Designing a minibinder against an 8-oxo-dGTP diphosphatase

The target is an 8-oxo-dGTP diphosphatase from Alphaproteobacteria, a type of enzyme that clears away an oxidized nucleotide before it enters DNA.

Target sequence, possibly one domain of the protein: MYLNVVACILKKNEKILISSRPQNKIFSGFFEFPGGKINPNEFVIEALKREIYEELGVMIDLRSIFFLKSYHVIQRKKKIRLIFFLCLNWFGEIFSKELQEFKWISPLSLNEFKMLKSNDKIINYLLSRSFPTTY

Starting binder, 78 residues: MEEEIDKVEEAFQKVSEKINQALRFLEKLLKNPDVTEEEKRVIRKLIKKLEKALKHAYDALFEFIESFEFFEEEEEEE

Here is the predicted structure of the unmutated complex.
Amino acid sequence: MYLNVVACILKKNEKILISSRPQNKIFSGFFEFPGGKINPNEFVIEALKREIYEELGVMIDLRSIFFLKSYHVIQRKKKIRLIFFLCLNWFGEIFSKELQEFKWISPLSLNEFKMLKSNDKIINYLLSRSFPTTY
Amino acid sequence: MEEEIDKVEEAFQKVSEKINQALRFLEKLLKNPDVTEEEKRVIRKLIKKLEKALKHAYDALFEFIESFEFFEEEEEEE
């Protein structure tokens, strides 16, 4: 049975947002895209909105959300379904609600950061494809 | 089978792009001073319908994705 996880790639001015894991967590020093688990009986878009608000303090603009890709990985003996969305606009100012460090980076620089291995495929996808850049 | 699933996902990606484009144009119309208040009421209703359709489309896509067991290998063959 797969654990369903949504993740959001927030993009602004040709840069995307990555978030570091806190120092005292598993995979400390690794970066990831903001997101989290889909709750039971929760719609996928509602989960995405909730997780981004909880982590970044902003309300994503549904009108600027694009589905990108889903991936299936095994991590620590758990089956995980990763569902990635692109988001080009949001309301409010991004700040760390959970004491993460955020970085705005070019997608071309993603391979220079310690990203969780589960993100390798979405990173390759982003480097190989053209996707919406204007809102 | 994996290729067919990718095609479905790509089609949904394009659907979301077009719906979002329509929503952006409708929002622009709401800010146009030449648009009457009655016309704005119609536009707001359409915006709500398109947003609801987008949410339902993503829920359907998620149900589709959830129904398949993917056999993607964690190691890439060269």

The site spreads across the target's strands and nearby helices. It offers nonpolar side chains, including Ile45, Leu62, Phe66, Phe67 and Phe85, and charged ones, including Glu46, Arg63 and Lys69. The binder meets it with two helices, followed by an acidic tail. All structures and binding effects here come from computation, not measurement. Each design is compared with the parent, the best design so far.

Does R24F/E51Y/Y58W raise binding? It doesn't; it is predicted to lower it. In the parent, binder Arg24 rests on target Tyr135, and binder Glu51 pairs with target Arg63. Binder Tyr58, in the second helix, lies against the target's Ile45, Phe67 and Phe85 and hydrogen bonds to its backbone at Ile65 and Phe67. The design has no reliable placement. Losing a charge pair or the tyrosine hydroxyl could each be responsible.

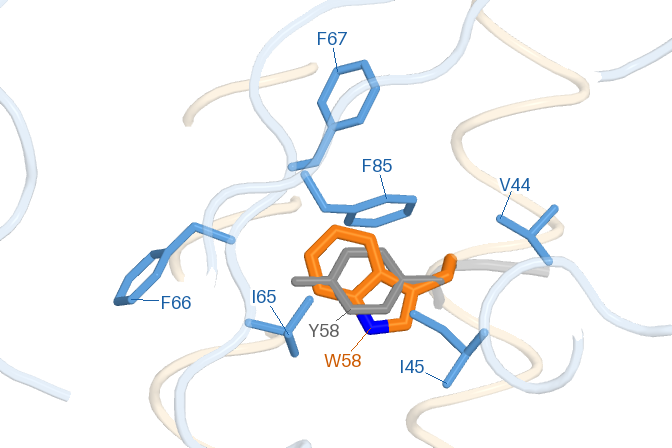
Y58W near target Ile45, Ile65, Phe67 and Phe85, with the old side chain gray, the new one orange and target residues blue. These views use one predicted model apiece and draw its polar contacts as dashes; the text counts only contacts that most of the models share.

Only variants that improve binding are kept, so does R24Q/E27S qualify? It doesn't; predicted binding is flat. On the first helix, Gln24 still leans on target Tyr135, while Ser27 replaces a salt bridge to target Arg63 with a hydrogen bond. Neither binder charge seems essential.

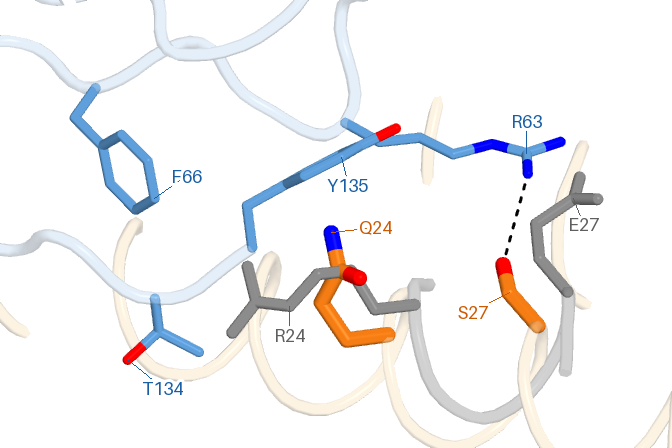
R24Q/E27S beside target Arg63 and Tyr135.

Up, down or flat: how does E51R/F70Y affect binding? Down, by prediction, and no trustworthy complex emerges. Binder Phe70, in the tail, had no steady contact. The likelier cause is position 51 on the second helix, where a positive side chain replaces the acid that attracted target Arg63.

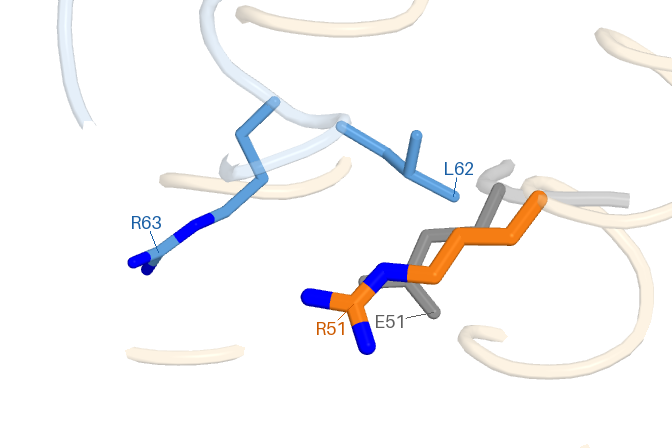
E51R beside target Leu62 and Arg63.

Is E27D/E74G better, worse or a tie? A predicted tie. Binder Asp27, though shorter than glutamate, keeps the salt bridge to target Arg63. In the tail, Gly74 only grazes target Ile74, and a new backbone hydrogen bond from binder Phe70 to target Tyr2 brings no evident benefit.

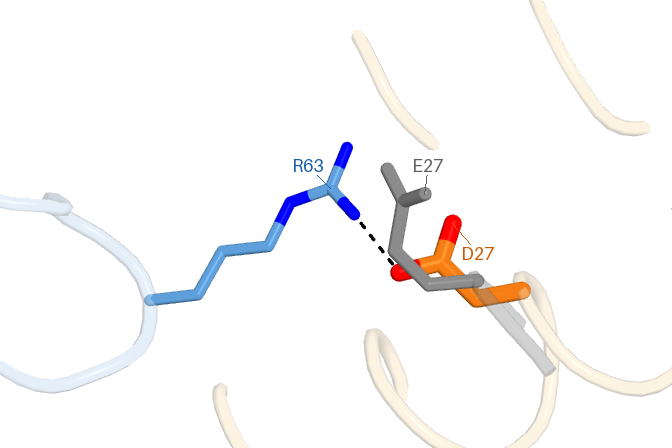
E27D beside target Arg63.

What is the effect of N20I/E74D? Positive, the prediction says, and this becomes the parent. On the first helix, Asn20 touched target Phe66 and hydrogen bonded to the backbone of target Ile65. Ile20 gives up that bond and packs against both Phe66 and Arg63 of the target, while binder Leu23 loses touch with Arg63. A nonpolar side chain plausibly suits the ring and the arginine's carbon stem. Binder Asp74 has no steady contact, which points to Ile20 without isolating it.

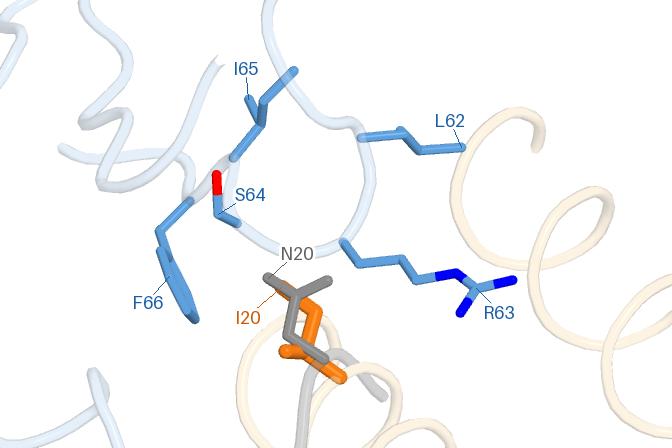
N20I near target Arg63, Ile65 and Phe66.

Does R24Q/E27Q improve binding, or is it a liability? Neither; it is computed to be neutral. Binder Arg24's contact, now with target Thr134, fades to a graze, as does position 27's with target Arg63. Binder Tyr58 picks up target Phe66. The salt bridge from position 27 again looks dispensable.

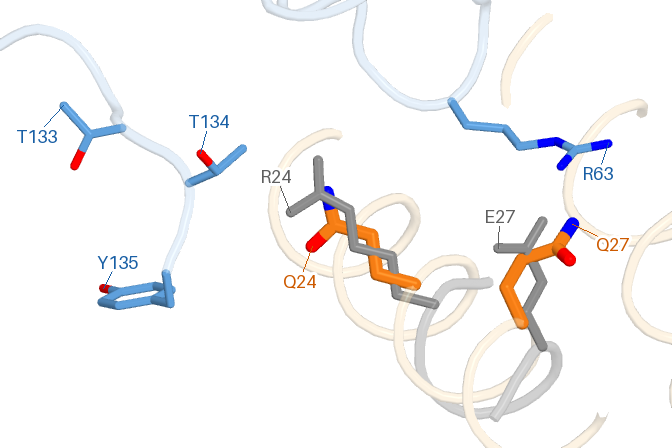
R24Q/E27Q near target Arg63 and Thr134.

Does E51R/E76A strengthen binding? No, predicted binding falls, and the binder finds no dependable position. Binder Glu51 had rested on target Leu62 and paired with target Arg63, while the tail's Glu76 had no steady partner. Arg51 has now fared poorly alongside different mutations, which supports repulsion from Arg63 as the cause.

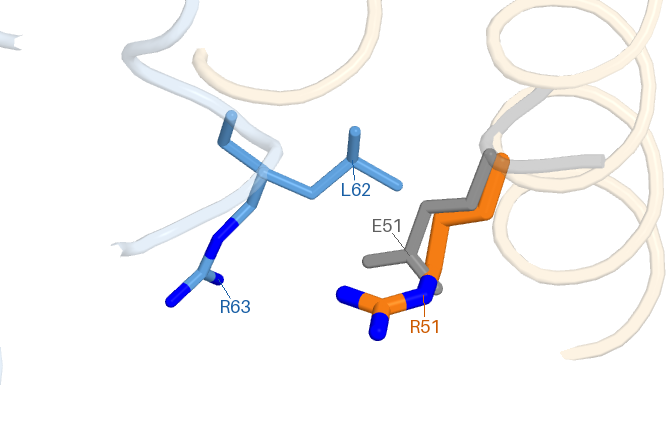
E51R near target Leu62 and Arg63.

Does L54Y/D74S qualify as an improvement? It doesn't; modelled binding goes down. On the second helix, Tyr54 keeps leucine's contact with target Leu62 and adds a hydrogen bond to the backbone of target Ile65. Binder Ser74 bonds backbone to backbone with target Ile74, and the tail gains contacts with target Tyr2. However, binder Lys55 leaves target Leu62, and binder Ile65 leaves target Arg81. The larger ring may disturb the helix's fit, but the contacts don't settle it.

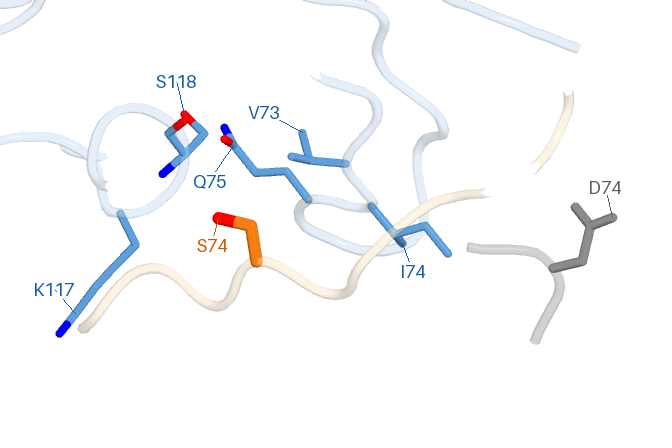
D74S near target Val73, Ile74 and Gln75, with the old binder laid onto the new pose.

Does E17P/Y58M send binding up, down or leave it flat? Down in the prediction, with no credible arrangement of the complex. Binder Glu17 lay on target Phe66, and proline there could kink the first helix. Methionine at binder position 58 is nonpolar but lacks the ring and hydroxyl that met target Phe67 and the nearby backbone. Either mutation could explain the loss.

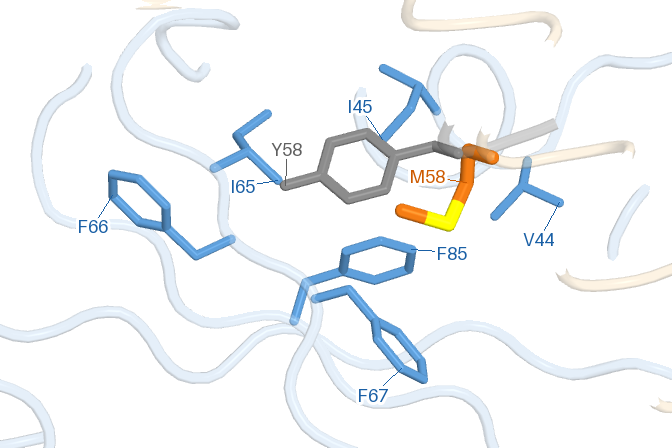
Y58M among target Ile45, Ile65, Phe67 and Phe85.

How would you tag R24Q/E69P: better, worse or tie? Tie, as computed. Binder Gln24 only brushes the target's Arg63, Thr134 and Tyr135. In the tail, Pro69 rests on target Tyr2 as glutamate did, suggesting that this contact needs no charge. Binder Ile65 loses target Arg81 at no apparent net cost.

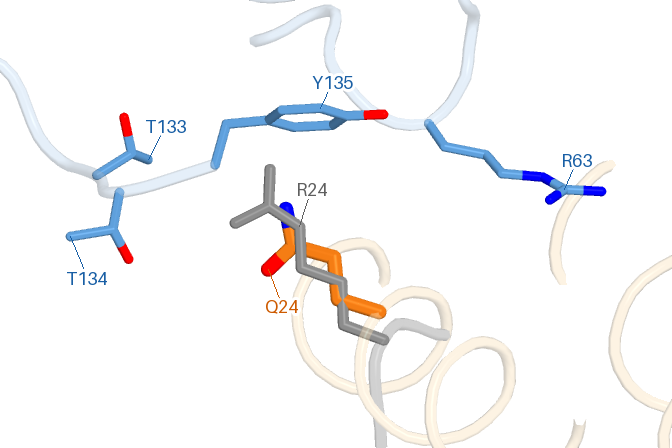
R24Q near target Arg63, Thr134 and Tyr135.

What is the effect of R24F/E73P? Neutral, by prediction. Binder Phe24 moves from target Thr134 to Tyr135. Binder Pro73 packs on target Val73 and Ile74, where glutamate made only glancing contact, and the tail adds backbone hydrogen bonds to target Tyr2 and His72. These contacts bring no clear gain, but tolerance of Phe24 suggests that the first design suffered at position 51 or 58.

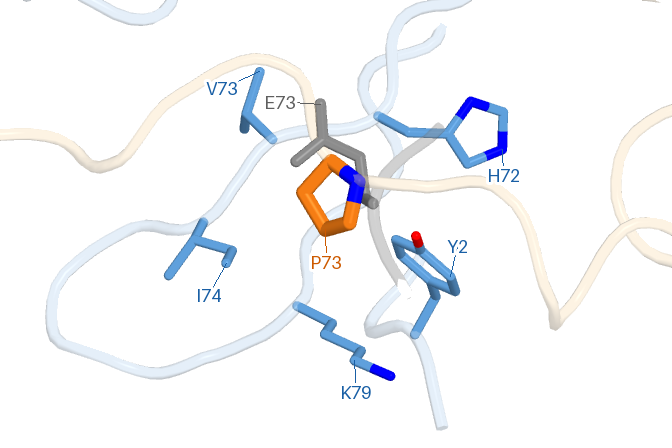
E73P near target Tyr2, Val73 and Ile74.

Is K55R/E66K/E75K an asset or a liability? It improves predicted binding and becomes the parent. Like the lysine before it, binder Arg55 pairs with target Glu46 and rests on target Leu62, close to the like charge of target Lys49. At the end of the second helix, Lys66 stays against target Arg81, trading a hydrogen bond to target Asn4 for one from its backbone to Arg81. Binder Lys75 grazes target Lys117, and binder Ile65 gains target His72 and Ile83. Closer seating of the helix end may help, though no single mutation can be credited.

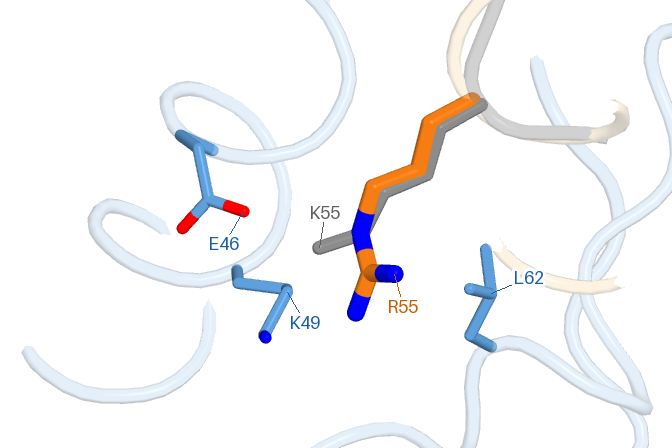
K55R near target Glu46, Lys49 and Leu62.

Does S16G/F68I raise binding? It does, by a large predicted margin, giving a new parent. On the first helix, Ser16 skimmed target Phe66 and Phe67, whereas Gly16 makes no steady contact. At the start of the tail, Ile68 packs against target His72, which phenylalanine only brushed. The binder shifts and its Tyr58 gains target Ile65, while polar links to the target's Arg129, His72 and Tyr2 disappear. Smaller side chains may allow a better fit, but these contacts hardly explain so large a gain.

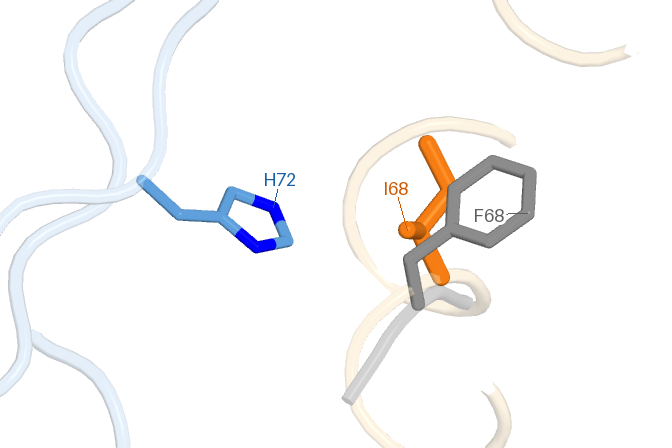
F68I beside target His72.

Does R24I/E27Q earn a place? It doesn't; expected binding is flat. Binder Ile24 loses arginine's hydrogen bond to the backbone of target Tyr135, and binder Gln27 loses the salt bridge to target Arg63. As the binder shifts, its Glu9 and Gln13 gain backbone partners in target Ser70 and Phe67, respectively, perhaps compensating.

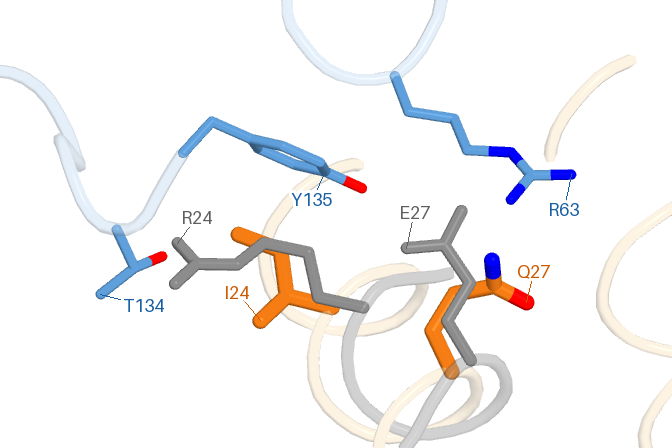
R24I/E27Q near target Arg63, Thr134 and Tyr135.

Up, down or flat for Y58K/E72M? Far down, the prediction says, with no convincing placement. Binder Glu72 merely grazed target His72, but binder Tyr58 sat among the target's Ile45, Ile65, Phe67 and Phe85. Lysine probably brings a charge into this nonpolar hollow while giving up tyrosine's hydrogen bonds. Tryptophan and methionine also appeared in poorer designs, so the site seems to want both ring and hydroxyl, although none was tried alone.

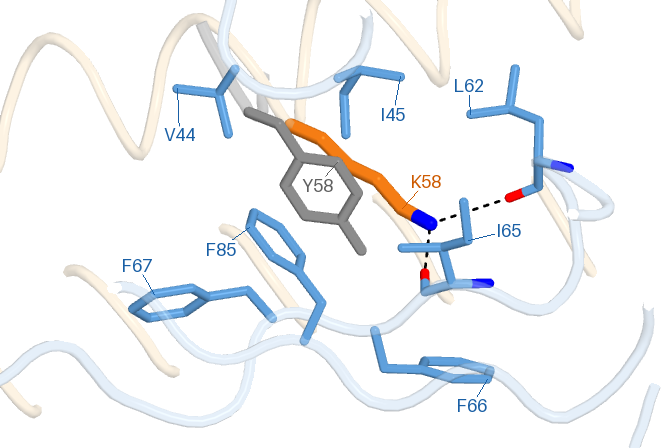
Y58K among target Ile45, Ile65, Phe67 and Phe85.

Better, worse or tie for E27D/R55Q? A modelled tie. Binder Asp27 keeps its pairing with target Arg63. Binder Gln55 stays on target Leu62 but sheds both the attraction to target Glu46 and the repulsion from target Lys49, which may cancel. The binder also shifts, gaining target Phe131 and Tyr2 while its Tyr58 loses target Ile65.

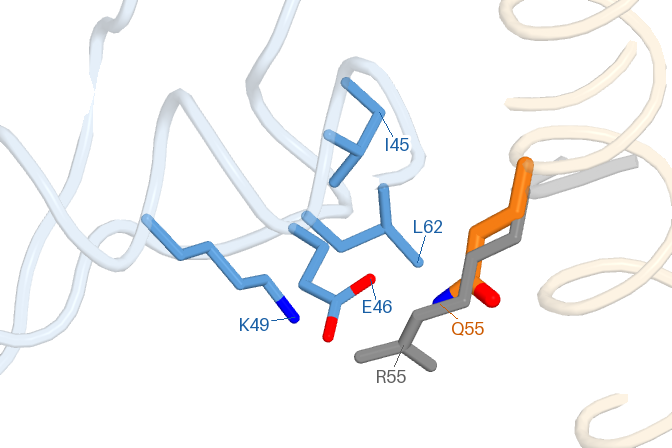
R55Q near target Glu46, Lys49 and Leu62.

What does F71R/E76I do for binding? The predicted effect is positive, and this design takes over as parent. Neither tail position had a steady contact. Binder Arg71 only brushes target Ile74, but binder Ile76 packs against the target's Val73, Gln75, Lys117 and Ser118 and bonds backbone to backbone with its Ile74. Binder Phe70 also settles on target Ile80 and Arg81. Isoleucine favors extended backbones and may fasten the tail along this strand, though Arg71 could contribute.

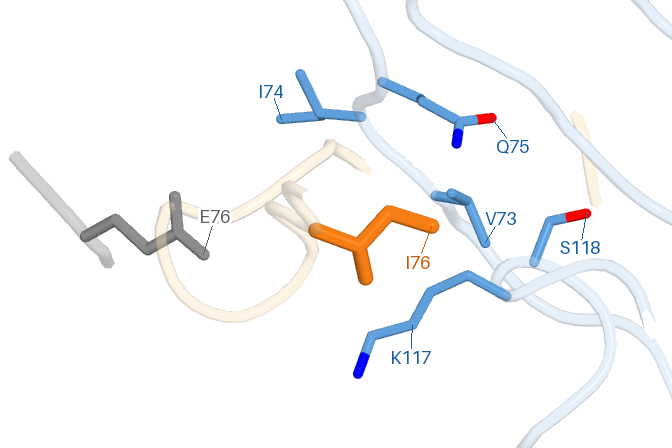
E76I near target Val73, Ile74, Gln75, Lys117 and Ser118, with the old binder laid onto the new pose.

Does E73D/E78Q help or hurt? Neither; predicted binding is about the same. Binder position 73 still has no steady partner. Binder Gln78, previously an unattached glutamate, reaches the target's Phe27, Leu116 and Lys117 and hydrogen bonds to the Lys117 backbone. The contacts don't explain why this adds no clear benefit.

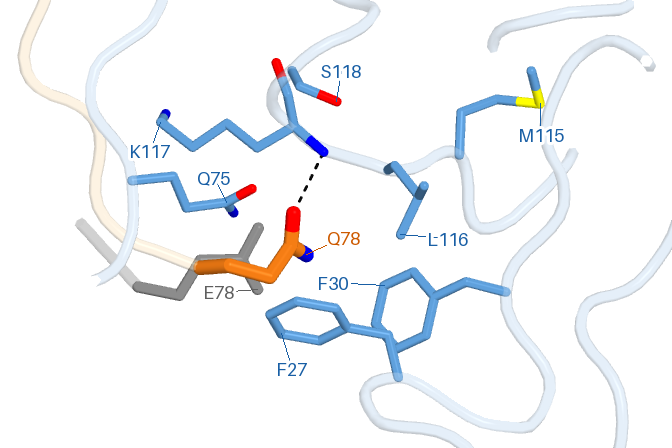
E78Q near target Phe27, Leu116 and Lys117.

The best design overall carries S16G/N20I/K55R/E66K/F68I/F71R/E74D/E75K/E76I. It has a confidently modelled interface and is predicted to bind far better than the start.

Final sequence: MEEEIDKVEEAFQKVGEKIIQALRFLEKLLKNPDVTEEEKRVIRKLIKKLEKALRHAYDALFEFIKSIEFREEDKIEE

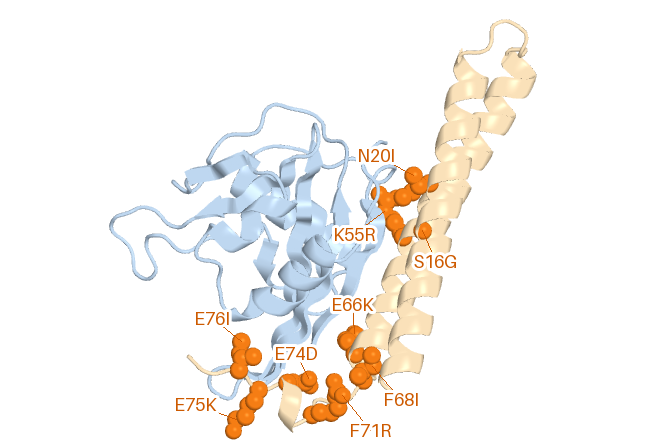
The final complex, with the target pale blue, the binder pale orange and side chains that differ from the start as orange spheres.

So what does this target want? The predictions favor tyrosine at binder position 58, filling the hollow by target Ile45, Phe67 and Phe85 and bonding to the backbone, and an acid at position 51 facing target Arg63. The binder's Leu54, Leu61, Phe62 and Ile65 extend the nonpolar face, while its Asp6 and Glu9 pair with target Lys69 and its Gln13 bonds to target Tyr125. Of these, only Leu54 was varied.

The predictions also favor isoleucine at binder position 20 against target Phe66, glycine at 16 together with isoleucine at 68, and isoleucine at 76 in a tail lying along target His72 to Gln75, though each arrived with another mutation. Binder positions 24 and 27 are permissive, and 55 can do without its charge. The predictions argue against replacing the binder's Tyr58 or putting a positive charge at 51 and, less firmly, against a bulky ring at 54 or proline within the first helix.